Designing a Minibinder for an HTH MerR-Type Domain-Containing Protein

A tryptophan on a loop marked the binding site on the target, an HTH MerR-type domain-containing protein, beside a helical surface of methionines and aromatic rings. The binder was a helical chain of 67 residues. All structures and binding outcomes here were computed, not measured.

Target sequence: MNYTIKQMAEMSGVSARTLRFYDERSLLKPAFLSEAGYRIYTEKEIDRLQQILLYRSLGLPLRTIKEMVDRPDEKIQATLIEQKVQLKQKRQELDQLLNVLEDTLRYYQGEINMTNEEKFQTFKAEKLAENEAQYGTEIREHYGTEAVAASNEKWQGMREADYQKMQGIEAELLEKLSDYLATPNQQLGKEIAALHKAWLLFSWKEYSSAAHKGLSEMYLADERFTRYYDEKSGIGATEALYQIIQQYA

Starting binder: DDDDEDFDFIEEELSDEFREALERVKDPEKKRIAIQILLAADPQGFGSPEVFEAVEEFFRRKGLIPR

Initially, binder helix 3 lay against that tryptophan, W204, and the target's L215 and M218. Helix 4 met target F225, while acidic helix 1 reached a separate patch around target R25 and R63. Each round made swaps in the best binder so far, called the parent sequence.

1. E12->S in helix 1 and I33->N in helix 3 gave a binder predicted to be looser than the parent sequence, which was kept. E12 had rested on target F21 and L62, and I33 on target A210 and A211. The variant could not be placed reliably. Smaller or more polar side chains may have covered these nonpolar spots poorly.

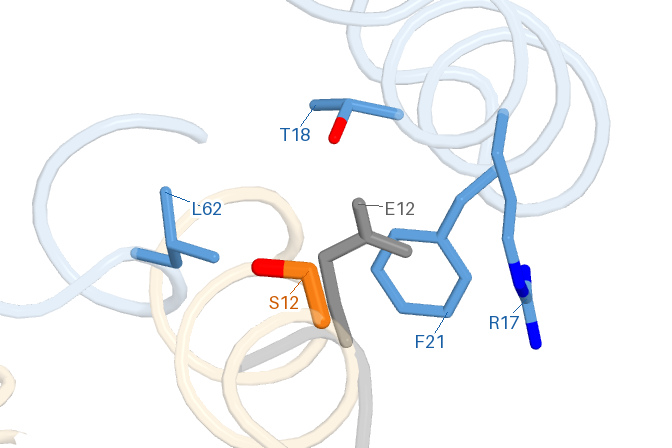
E12->S overlaid on the earlier pose near target F21 and L62, with the old side chain gray, the new one orange and target residues blue. In every panel, a dashed line is a polar contact in that particular model; a bond that most other predictions lack is treated as absent in the text.

2. The model said that D3->W, G45->F and F58->I weakened the interface, and they were dropped. D3 in helix 1 and the loop residue G45 had only grazed the target, whereas F58 in helix 4 had covered target E217, M218 and A221. No dependable pose emerged. Losing that broad ring was a plausible cause, though the added bulk elsewhere could also have mattered.

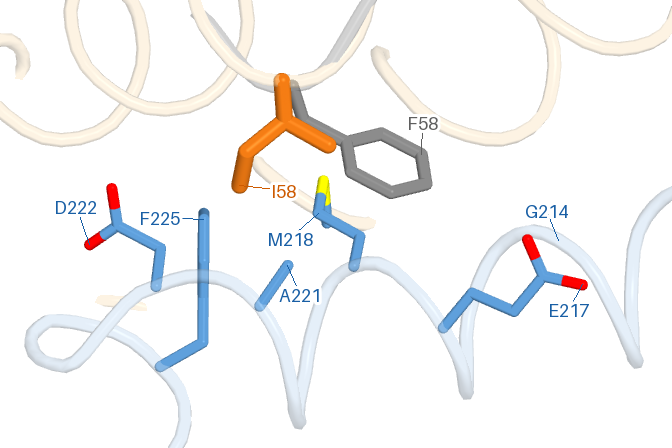
F58->I overlaid on the earlier pose near target E217, M218 and A221.

3. The Q36->K swap in helix 3 enhanced predicted affinity and entered the parent sequence. Like glutamine, lysine lay against target W204 and A211, with a backbone hydrogen bond to W204 and a hydrogen bond to the backbone of target E206. It also reached target S208, and in the shifted pose binder D3 bonded to the backbone of target K205. The longer side chain apparently fitted this loop more fully.

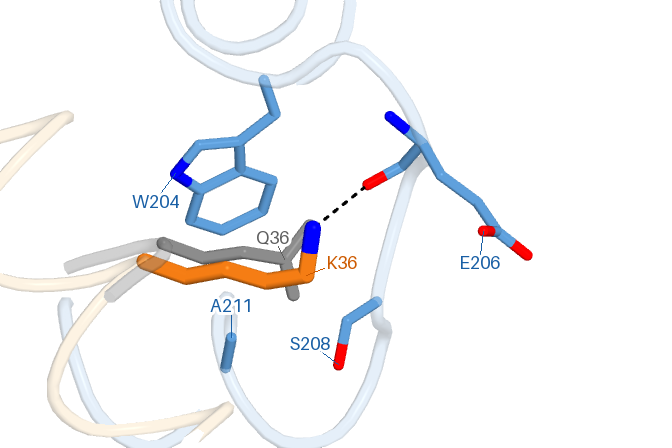
Q36->K beside target W204, E206, S208 and A211.

4. With I37->L in helix 3, the binder was predicted to be far looser, so isoleucine stayed. It had nestled against target G214, L215 and M218, and the leucine variant had no trustworthy pose. The two residues differ only in branching, which suggested sensitivity to shape, at least among these neighbors.

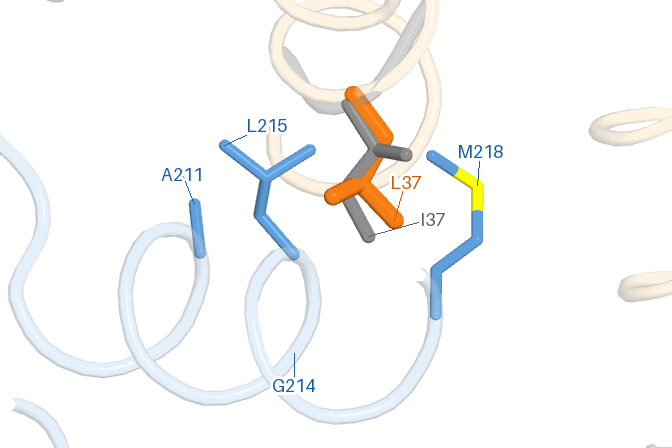
I37->L overlaid on the earlier pose near target G214, L215 and M218.

5. According to the model, F9->I and E13->Q in helix 1 left the interface about as strong, and the parent sequence stood. I9 lost the phenylalanine's contacts with target F21, L62 and R63, and Q13 gave up a salt bridge to target R56. As the pose shifted, bridges to target R25 and R63 also disappeared. This patch seemed to contribute little.

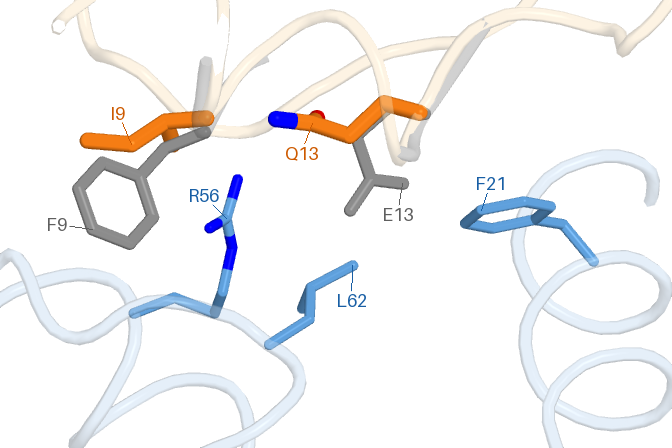
F9->I and E13->Q near target F21, R56 and L62, with the old binder overlaid on the new pose.

6. Together, D2->A near the N terminus and A41->L in helix 3 raised predicted affinity and were carried forward. A2 kept contact with target K205 and added a backbone hydrogen bond to it. L41 pressed against target M218, which alanine had scarcely reached. Binder Q44 also gained contact with target Y228, and binder F46 with F225 and Y228. Fuller hydrophobic packing was a likely benefit, but neither swap was tested alone.

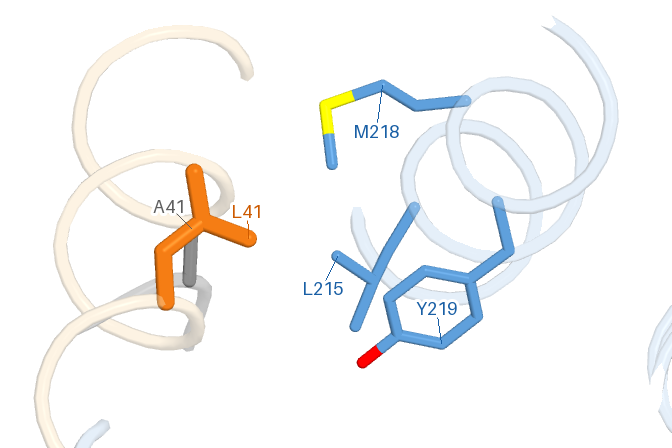
A41->L beside target L215, M218 and Y219.

7. D42->V in helix 3 produced a binder computed to be tighter, which became the parent sequence. Aspartate had made no lasting contact, and valine only brushed target W155. The pose shifted, bringing binder E11 into a salt bridge with target R25 and binder D16 against target R17. Removing a charge at the interface edge may have helped, but valine's own contact explained little.

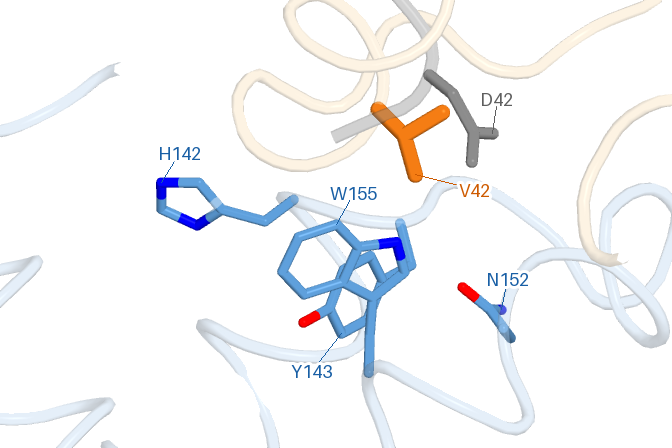
D42->V near target H142, Y143, N152 and W155.

8. The model said that I37->L and Q44->M in helix 3, with V51->H in helix 4, strengthened the interface, and all were retained. L37 kept the isoleucine's partners and added target A211. M44 gave up glutamine's hydrogen bonds to target Y219 and Y229 but lay against both rings, along with W199 and Y228, an aromatic setting suited to a flexible, nonpolar side chain. H51 met target R224 and F225, as valine had. Since leucine alone had fared badly in round 4, its effect seemed to depend on the surrounding sequence.

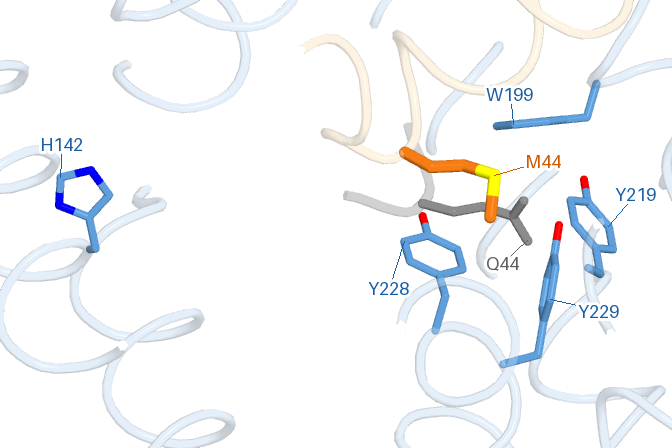
Q44->M among target W199, Y219, Y228 and Y229.

9. The swaps L39->M and M44->K in helix 3 and E50->D in helix 4 sharply reduced predicted affinity and were discarded. No reliable pose was found. L39 and E50 had only skimmed target S203 and R224, respectively, while M44 had sat within the target's aromatic cluster. The cost of burying a lysine charge there was the likeliest explanation, although it was not isolated.

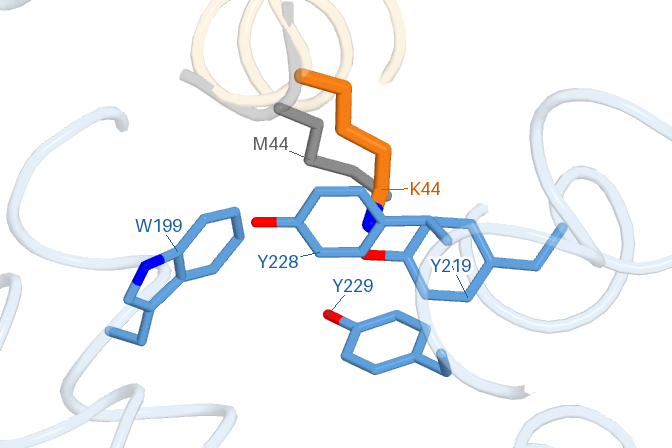
M44->K overlaid on the earlier pose among target W199, Y219, Y228 and Y229.

10. Reversing an earlier swap with V42->D gave a binder predicted to be looser, so valine remained. Neither residue held a steady target contact in this comparison. Elsewhere, binder L41 lost target F225 and binder E12 lost target F21, while binder A54 gained F225. The result agreed with round 7 and suggested an indirect effect on how helix 3 was seated.

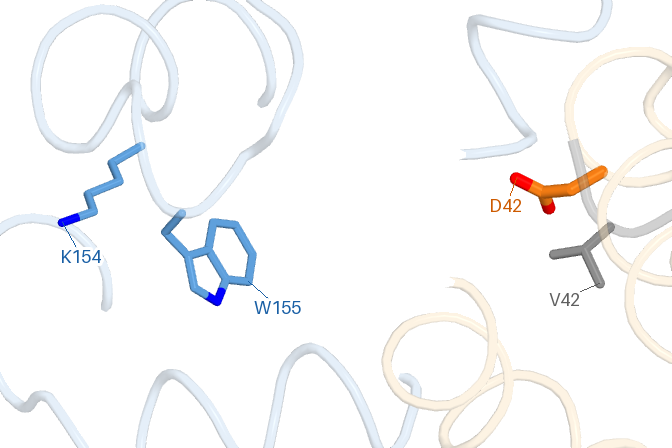
V42->D near target K154 and W155.

11. In the model, D1->S left binding essentially unchanged, and it was not adopted. Neither residue at the binder's tip engaged the target consistently. Binder D6 gained a salt bridge to target K205 and binder P43 lost target M166, with no evident net effect.

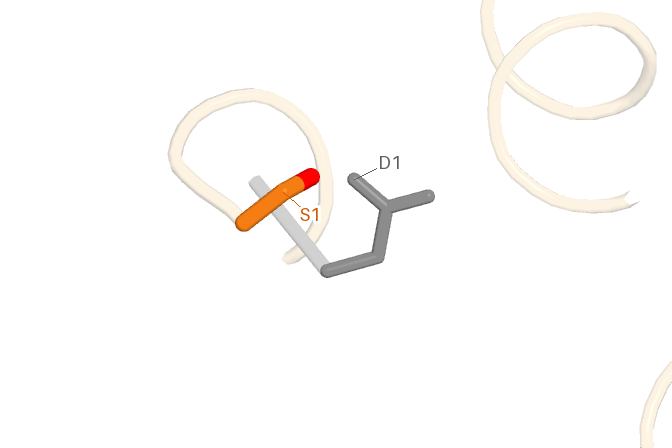
D1->S, with no target residue close enough to be drawn.

12. The combination of F9->Q in helix 1 with A54->L and V55->A in helix 4 enhanced predicted affinity and became the parent sequence. Alanine 54 had touched only target D222, whereas leucine also reached R224 and F225. A55 largely withdrew from target M218 and F225, so the larger and smaller side chains may have complemented each other. Q9 let go of target L62, and helix 1 lost its bridges to target R25 and R56 while binder D6 paired with target K205.

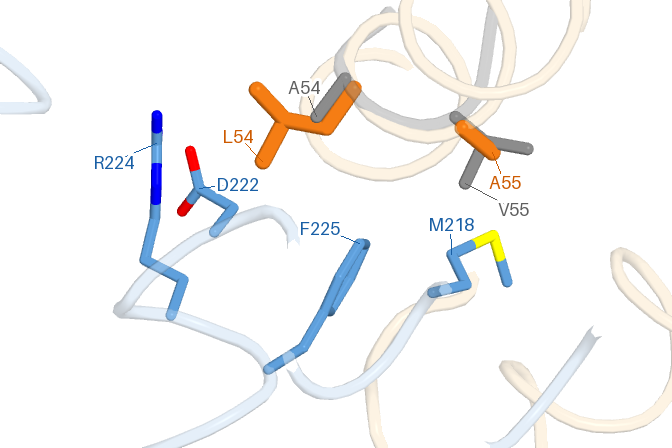
A54->L and V55->A near target M218, D222, R224 and F225, with the old binder overlaid on the new pose.

13. With M44->Q in helix 3 and E53->L and R61->Y in helix 4, the binder was predicted to be looser, and the parent sequence was kept. Q44 restored hydrogen bonds to target Y219 and Y229, and the pose shifted. Position 53 held no steady contact before or after, and Y61 lost the arginine's faint touch on target A221. As in round 8, the design with methionine did better, hinting that nonpolar packing outweighed hydrogen bonding here, though other swaps accompanied both comparisons.

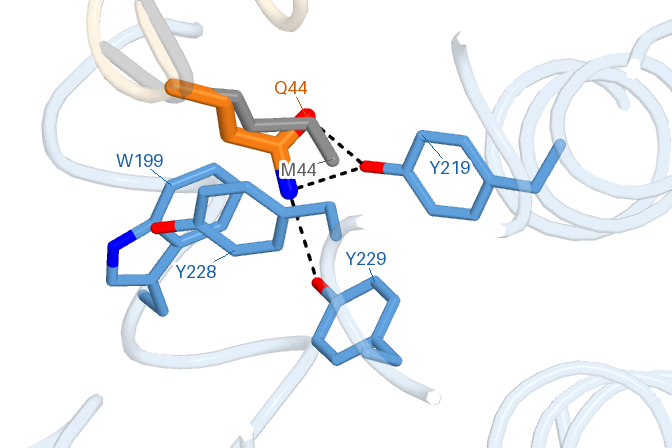
M44->Q among target W199, Y219, Y228 and Y229, with the old binder overlaid on the new pose.

14. The model said that D6->M and I10->V in helix 1, with F18->L in helix 2, weakened the interface, and none was kept. M6 replaced a salt bridge to target K205 with simple packing, and binder A2 lost K205 as the pose moved. Positions 10 and 18 had no steady target contact in either design. The lost charge pair may have mattered, or the smaller side chains may have loosened the binder's own fold.

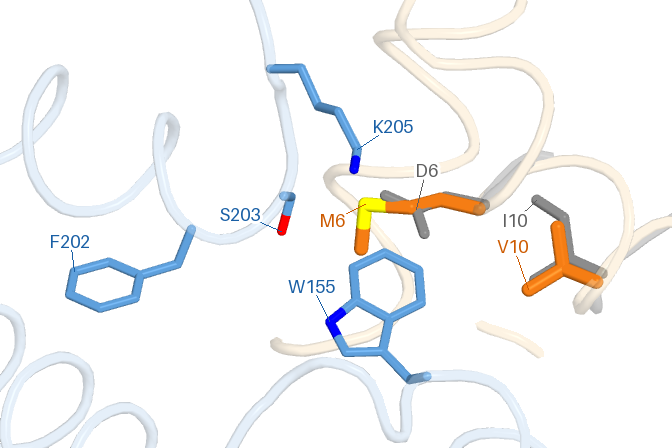
D6->M and I10->V near target W155, F202, S203 and K205, with the old binder overlaid on the new pose.

15. The swaps F46->E in the loop before helix 4, and L54->Y and A55->W within that helix, greatly reduced predicted affinity and were rejected. F46 had lain on target F225 and Y228, L54 on D222, R224 and F225, and A55 just within reach of M218 and F225. The variant could not be positioned with confidence. A charge against aromatic rings and bulky residues in limited space could each have contributed.

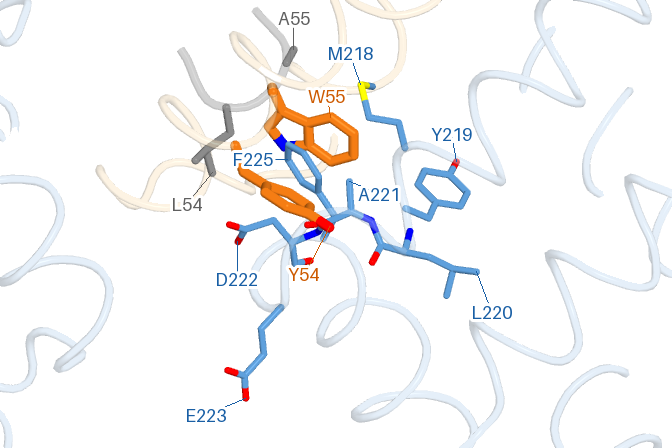
L54->Y and A55->W overlaid on the earlier pose near target M218, D222 and F225.

The best design came from round 12. It was predicted to bind far better than the starting binder, with a confidently modelled interface.

Final binder: DADDEDFDQIEEELSDEFREALERVKDPEKKRIAIKLLLALVPMGFGSPEHFELAEEFFRRKGLIPR

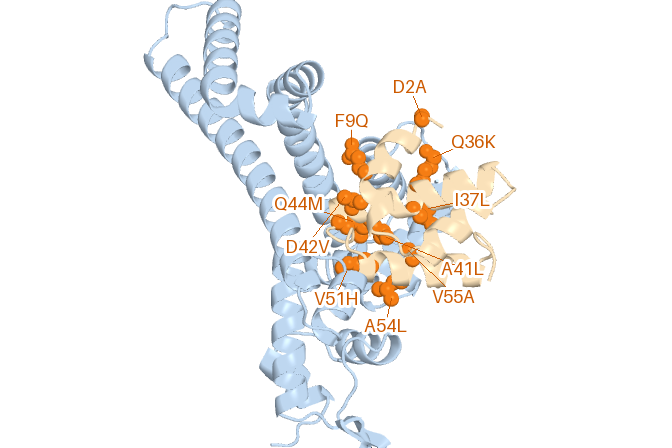
The final complex, with the target pale blue, the binder pale orange and side chains that differ from the start as orange spheres.

For this target, the predictions favored a largely nonpolar face on binder helices 3 and 4. Aliphatic I33, L37, A40 and L41 covered the target from A210 to M218, and uncharged, flexible M44 sat among target W199, Y219 and Y228. Binder F46, H51 and L54 gathered around target F225, with a small residue at 55 and aromatic F58 over target M218. Valine was preferred to aspartate at binder position 42.

Polar contacts lined the rim. Long, basic K36 fitted the target's W204 loop, binder D3 and D6 engaged target K205, and binder E50 and K62 paired with target R224 and E217. The original helix 1 patch appeared dispensable.

The predictions disfavored designs with charges at binder positions 44 or 46, large rings at 54 and 55, asparagine at 33 or isoleucine at 58, although each came with other swaps. Leucine at 37 was favored only in combination, so even a conservative swap had to be judged with its neighbors.